# Replacements in a minibinder against a PadR-family protein

The binder covers a two-part surface on a PadR N-terminal domain-containing protein from Solirubrobacterales. One part is the alanine- and proline-rich start of the chain, and the other is a patch of helices, strands and loops bearing aromatics and arginines.

Target sequence: MPDRSTRDAVAQAAPLPEAQAAAGARGGGRAAGGGDPLVGELRRAGLLPALVLHLLADDRSYGNQLMDRVTEVTAGLVTVNPNTMYPLLRDLEARGLIAGEWEHPERRSRRFYRRTAAGAQEHERLRAALEPRLAAVAAAVTRLQAELDLEPGPGLPPSRP

Starting binder, 78 residues: SEERKERLIRELDERMEALERRVEEEGIASLEEAIAIAREGQAVVSEFLAEAGSDDELLDYGYLVFAEFRDKAADAAQ

Here is the predicted structure of the unmutated complex.
Amino acid sequence: MPDRSTRDAVAQAAPLPEAQAAAGARGGGRAAGGGDPLVGELRRAGLLPALVLHLLADDRSYGNQLMDRVTEVTAGLVTVNPNTMYPLLRDLEARGLIAGEWEHPERRSRRFYRRTAAGAQEHERLRAALEPRLAAVAAAVTRLQAELDLEPGPGLPPSRP
Amino acid sequence: SEERKERLIRELDERMEALERRVEEEGIASLEEAIAIAREGQAVVSEFLAEAGSDDELLDYGYLVFAEFRDKAADAAQ
């Protein structure tokens, strides 16, 4: 089994070259130790794998597209850069949770992923682990709004039809 | 153009395959060696990404190829 600490050390010393950061939309991976504490807690509970496995439930997607979709479904709360997304996809694929296929058989370019049955099971496990943390965050936000005498927002529509 | 994309991809593949052969044939004796060859791959892919600009297909391929090579270099050091 590959040694994750060696992979992490190499990745830290030779990160994926970032696409130009536009308004910080894809800056999450660079601030792994210094980001928003609430988002950091959710990431440690498996937020990113859960979001990716969620997004791959019905439709296939590739890495660049998934980065945009994560930003969209979280309304910008969570952004992901290539140095975070692509190693995650490799890990999920190596574990059999997603399956990849090249867009064109004659020319390798985009690699589309679909969620497997094992991926669906892992998604359920991650949802269960995330549920109490999300509930706590939601409750804290409600309490803060009440303390500051603020109205709750209108809510965000779900991204799924 | 499609001809340009095919040339860029082919050129990237050739350069990365040369690095992969070095990893396979020479081996990697230490973490320091893994980092050094990973940085060589990083430089190759950075040149490709500069040519890719905002082309979504080329960007996805470049990121995927480098992530794969970086892991190969790290795994070879074990």

All structures and binding changes here are computed, with nothing measured at the bench. Each round alters the reference, meaning the best design so far. Replaced residues are the binder's, and the partners they contact are the target's.

## Round 1: Arg70→Tyr

Arg70, in helix 3, lies against Val10, Ala11 and Ala14 and hydrogen-bonds to Asn83 and the Ala14 backbone. The binder bearing tyrosine is predicted to engage the target less tightly than the reference, which stays. Only the Asn83 bond disappears at this position, so arginine's long polar reach may matter.

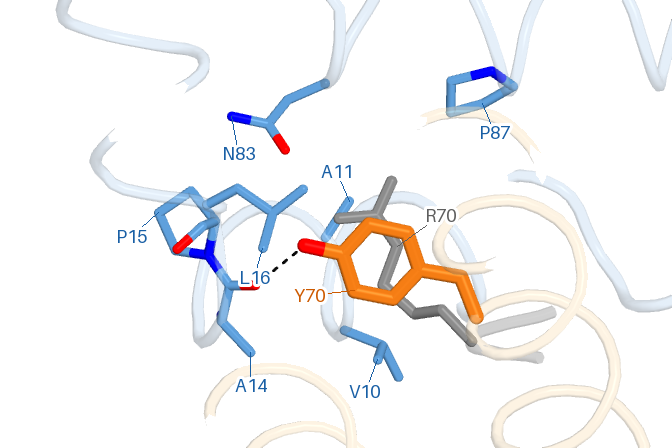
Arg70→Tyr near Val10, Ala14 and Asn83, with the old side chain gray, the new one orange and target residues blue. Here and below, any dashes link polar atoms that lie close in one sampled model; the text goes by what most predictions agree on, which may be fewer bonds.

## Round 2: Tyr63→Leu + Asp71→Glu + Ala74→Met

In helix 3, Tyr63 touches Leu16, Pro82 and Tyr86 and bonds to the Ala19 backbone. Asp71 pairs with Arg7 and Arg90, while Ala74 meets Thr6, Arg7 and Val10. Following these replacements, predicted binding is far worse, and they are dropped. Glutamate keeps both salt bridges, but leucine loses Leu16 and Ala19, and methionine loses Thr6. No single cause is isolated.

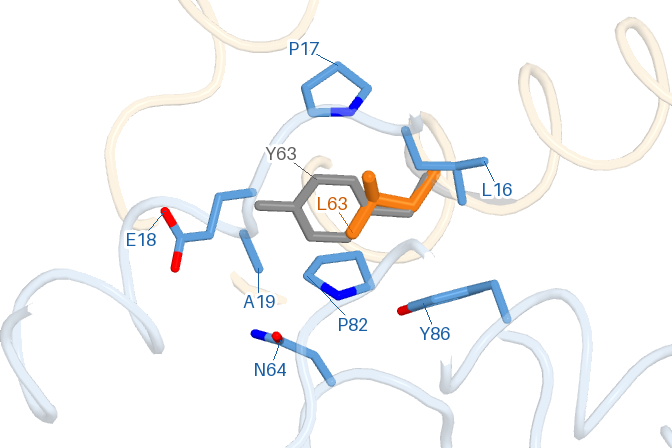
Tyr63→Leu among Leu16, Pro82 and Tyr86.

## Round 3: Ala38→Ser + Glu68→Leu + Arg70→Phe

Ala38, in helix 2, grazes Val10 and Ala14, Glu68 rests on Arg90, and Arg70 makes its two hydrogen bonds. The combination makes modelled binding weaker and is discarded. Serine and leucine preserve their contacts, whereas phenylalanine forms neither bond, making it the plausible suspect.

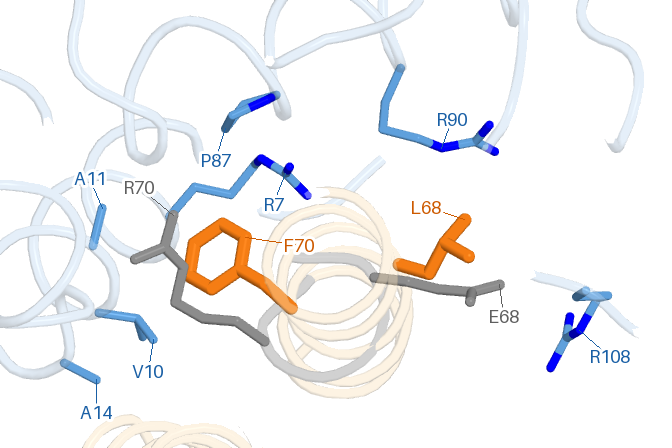
Arg70→Phe and Glu68→Leu with Arg7, Val10, Ala11 and Arg90.

## Round 4: Gln42→Ile

Gln42, in helix 2, touches Ala14 and Pro17 and bonds to the Pro15 backbone. So, this variant versus the reference: they are expected to bind about the same, and glutamine stays. Isoleucine adds Leu16 packing, which perhaps offsets the lost bond.

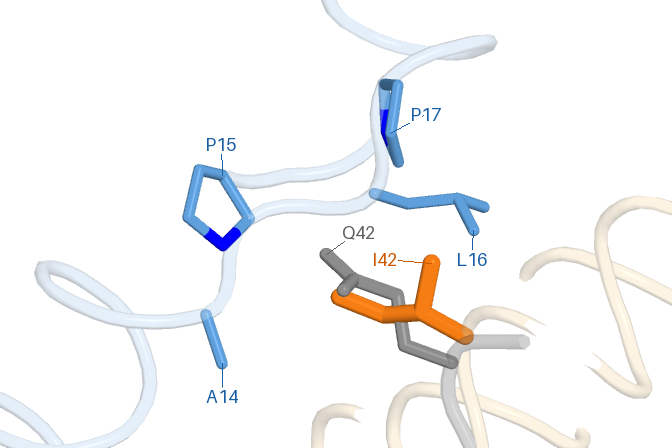
Gln42→Ile alongside Ala14 to Pro17.

## Round 5: Gln78→Glu

The binder's last residue rests on Pro2 and Asp3 and bonds to the Asp3 backbone. Predicted affinity stays about the same, as does the reference. A new Thr6 hydrogen bond may be cancelled by repulsion from Asp3.

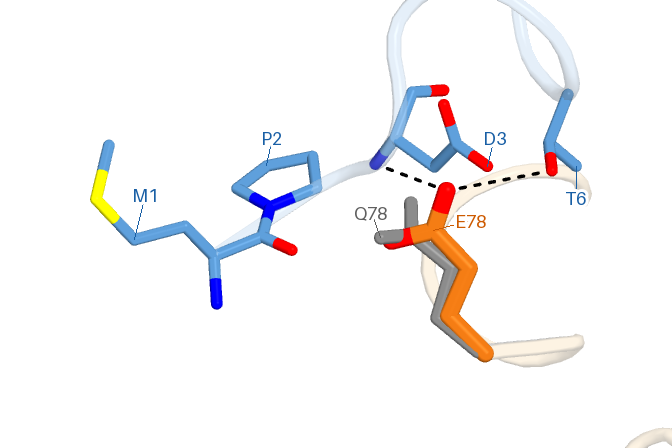
Gln78→Glu near Pro2, Asp3 and Thr6.

## Round 6: Gln42→Asn + Ser46→Gln + Glu57→Gln

Gln42 bonds to Pro15, and nearby Ser46 just brushes Pro17. Glu57, in helix 3, pairs with Arg107 and bonds to Ser109, but sits close to Glu103. The binder bearing all three is predicted to engage the target more tightly and becomes the reference.

Asn42 bonds to the backbones of both Ala14 and Pro15, and Gln46 reaches Glu18. Gln57 gives up the salt bridge, escapes the like charge and bonds to the Arg108 backbone. Neutral amides seem to suit these exposed backbone stretches, though the credit cannot be divided.

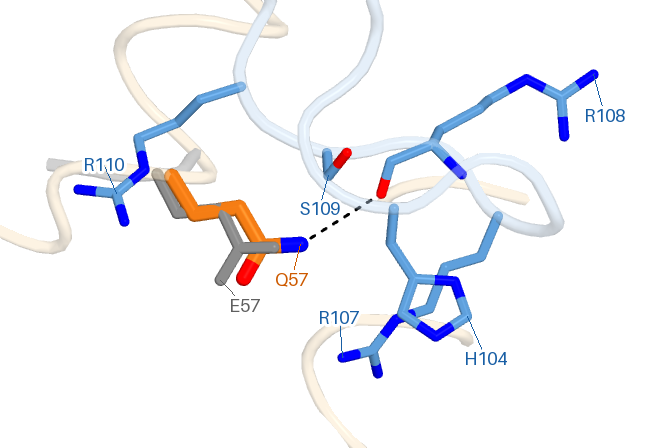
Glu57→Gln beside Arg107 to Arg110.

## Round 7: Asp60→Asn

Asp60, in helix 3, nestles against Tyr62, Tyr86 and Arg110, bonding to Tyr86 and the Arg111 backbone. Following this replacement, the target is expected to be bound far worse, so aspartate stays. No reliable bound structure emerges. Since the shape hardly changes, the site probably needs a negative charge with both oxygens accepting hydrogen bonds.

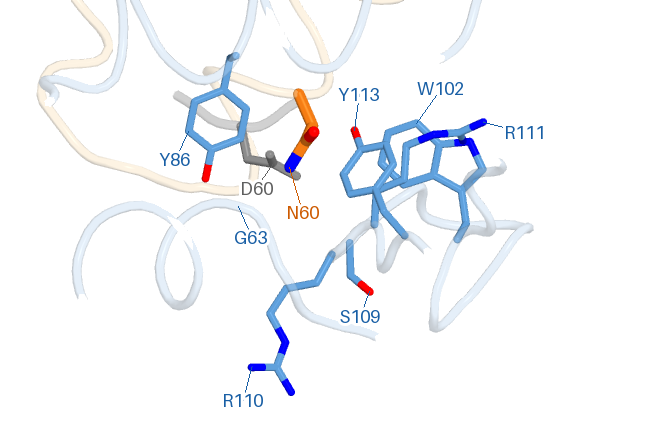
Asp60→Asn near Tyr86, Arg110 and Arg111.

## Round 8: Asp13→Gln + Asn42→Lys + Asp71→Tyr

Asp13, in helix 1, pairs with Arg108, Asn42 holds Ala14 and Pro15, and Asp71 bridges Arg7 and Arg90. The set makes predicted binding much weaker and is rejected. Gln13 bonds to the Arg107 backbone, Lys42 loses the Ala14 bond, and Tyr71 merely packs against its arginines. Removing acids and adding a base likely suits this arginine-rich surface poorly.

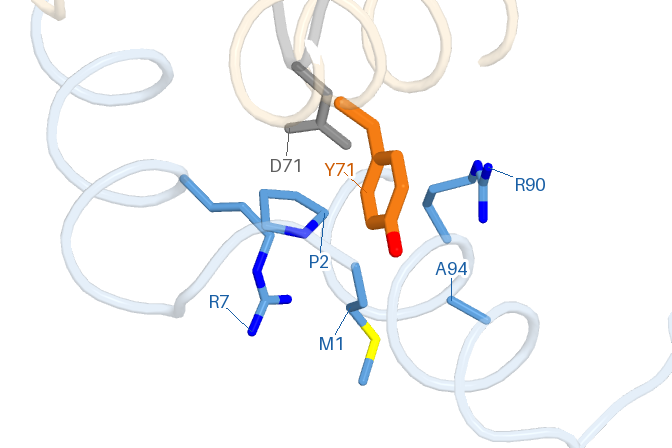
Asp71→Tyr with Pro2, Arg7, Arg90 and Ala94.

## Round 9: Asn42→Phe + Gln57→Pro + Glu68→Arg

Asn42 and Gln57 both bond to target backbone, and Glu68 lies against Arg90. So, this variant versus the reference: it is predicted to bind far more weakly and is set aside. Its placement is too uncertain to read contacts. Proline could distort helix 3, arginine could repel Arg90, and phenylalanine cannot replace asparagine's bonds.

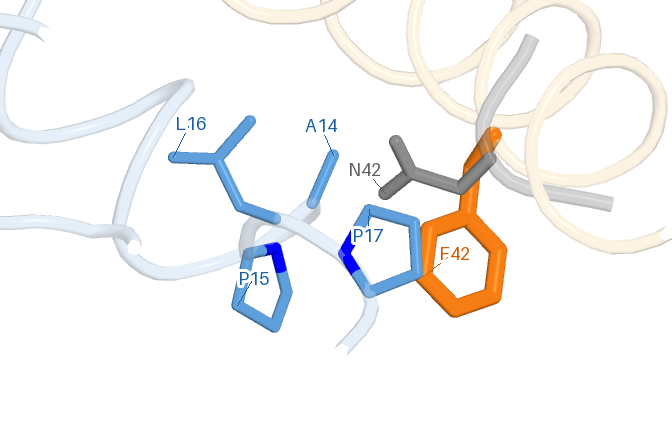
Asn42→Phe beside Ala14 to Pro17.

## Round 10: Arg39→Glu

Arg39, in helix 2, bonds to the Ala13 backbone and touches Ala14. Predicted affinity goes down, so arginine stays. Glutamate scarcely reaches either alanine, presumably because it is shorter and cannot donate a hydrogen bond to a carbonyl.

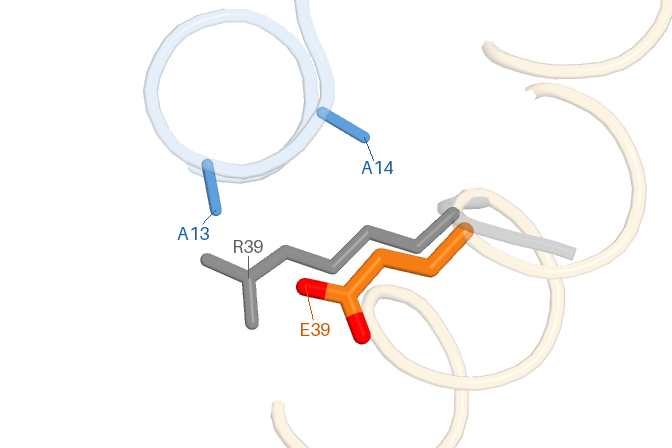
Arg39→Glu next to Ala13 and Ala14.

## Round 11: Asp56→Trp

Asp56, early in helix 3, bonds to Tyr62 and forms a salt bridge with Arg110. The binder bearing tryptophan is modelled to engage the target far less tightly and is not kept. The ring packs against both partners and the main chain bonds to Asn64, but this apparently cannot replace the acid's interactions. The binder's Asp60 also loses packing against Tyr62 and Arg110.

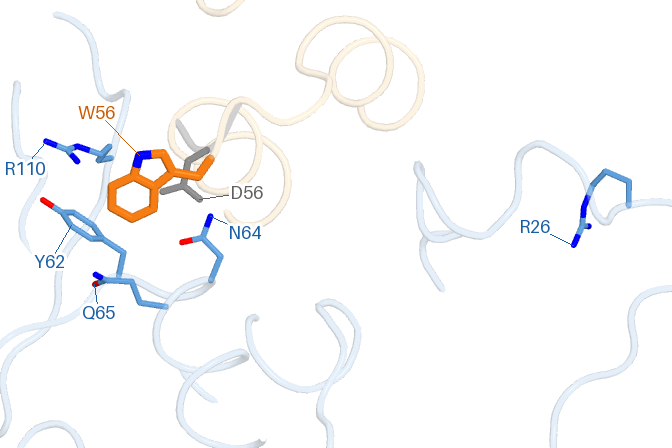
Asp56→Trp with Tyr62, Asn64 and Arg110.

## Round 12: Asp75→Leu

Asp75, late in helix 3, forms a salt bridge with Arg7. Following this replacement, the target is expected to be bound better, and the variant becomes the reference. Leucine settles on Pro2, and the binder's Asp71 gains Met1 and Pro2 while still pairing with Arg7. Nonpolar packing here seems worth more than a second acid for that arginine.

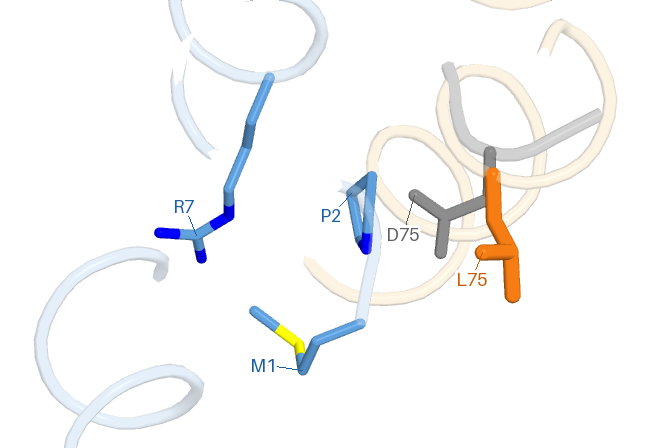
Asp75→Leu near Met1, Pro2 and Arg7.

## Round 13: Leu49→Ala + Ala74→Met + Leu75→Ala

Leu49, in helix 2, touches Glu18, Ala74 meets Pro2 and Val10, and Leu75 covers Pro2. Together the replacements make computed binding much weaker, and the reference stands. Ala49 meets Pro17 instead, Met74 trades Pro2 for Arg7, and Ala75 hardly reaches Pro2. Uncovering that proline may contribute, as may methionine's bulk.

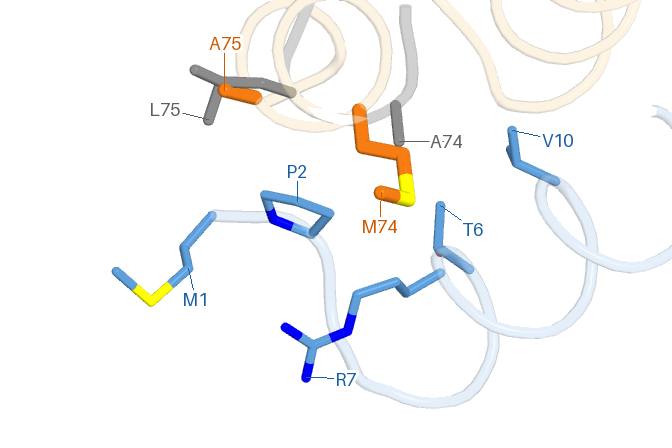
Ala74→Met and Leu75→Ala with Pro2, Arg7 and Val10.

## Round 14: Asn42→Trp

Asn42 touches Leu16 besides making its two backbone bonds. So, this variant versus the reference: it is predicted to bind more weakly, and asparagine stays. Tryptophan keeps the Pro15 bond and reaches Pro17 but loses Ala14 and Leu16. It may be too large, since the smaller isoleucine was tolerated.

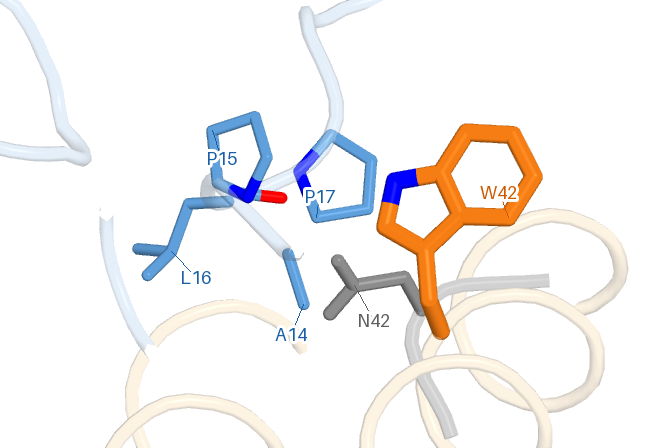
Asn42→Trp alongside Ala14 to Pro17.

## Round 15: Leu64→Trp

Leu64, in helix 3, sits against Tyr86, Trp102 and Arg111. Predicted affinity is essentially unchanged, and leucine is retained. Tryptophan meets the same partners, suggesting room for bulk but little reward.

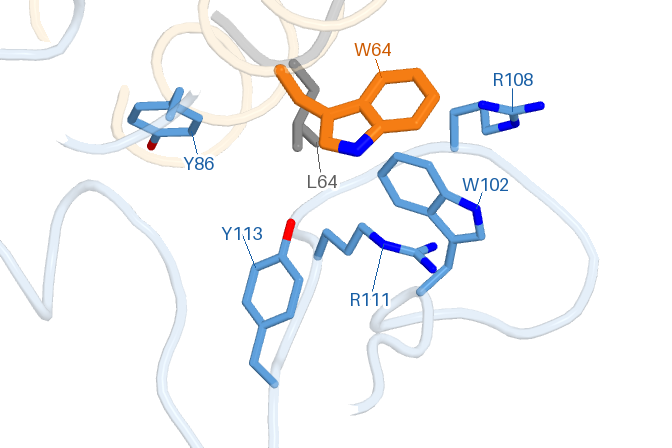
Leu64→Trp among Tyr86, Trp102 and Arg111.

## Round 16: Asp13→Thr + Leu31→Ile + Asp60→Asn

Asp13 now only skims Arg108, Leu31 in helix 2 touches Ala9, and Asp60 bonds to Tyr86 and Arg111. The binder bearing these replacements is predicted to engage the target far less tightly, leaving the reference in place. No trustworthy complex appears. Asp60→Asn had that effect alone, so it probably suffices here.

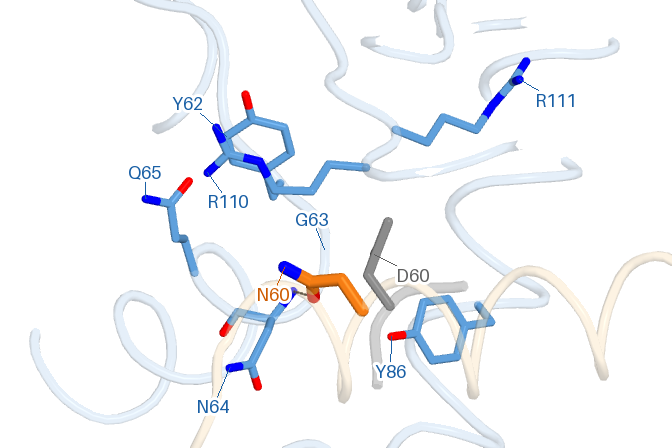
Asp60→Asn near Tyr62, Tyr86, Arg110 and Arg111.

## What this target wants

The best design comes from round 12 and carries Gln42→Asn + Ser46→Gln + Glu57→Gln + Asp75→Leu. It is predicted to bind better than the start, through a confidently modelled interface.

Final sequence: SEERKERLIRELDERMEALERRVEEEGIASLEEAIAIAREGNAVVQEFLAEAGSDDQLLDYGYLVFAEFRDKAALAAQ

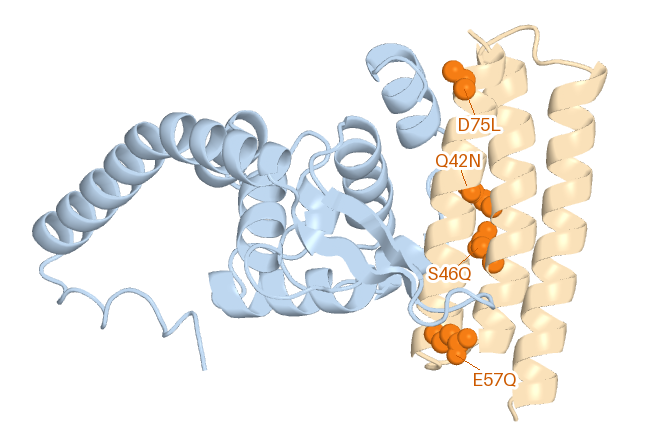
The final complex, target pale blue and binder pale orange, with side chains that differ from the start as orange spheres.

The predictions favor acids at binder positions 56 and 60, facing the target's Tyr62, Tyr86 and Arg110. An acid at 71, between target Arg7 and Arg90, also looks useful, though it was never changed alone. Along the target's early backbone, they favor hydrogen-bond donors: arginines at binder positions 39 and 70, and asparagine at 42, which arrived together with glutamines at 46 and 57.

Nonpolar packing is favored at binder position 75, over the target's Pro2, while Tyr63 and Leu64 cover the patch around target Tyr86. Binder positions 64 and 78 show some tolerance. The predictions argue against removing the charge at 56 or 60, reversing it at 39, and placing aromatic rings at 42 or 70. Methionine at 74 is also suspect, though only from combined replacements.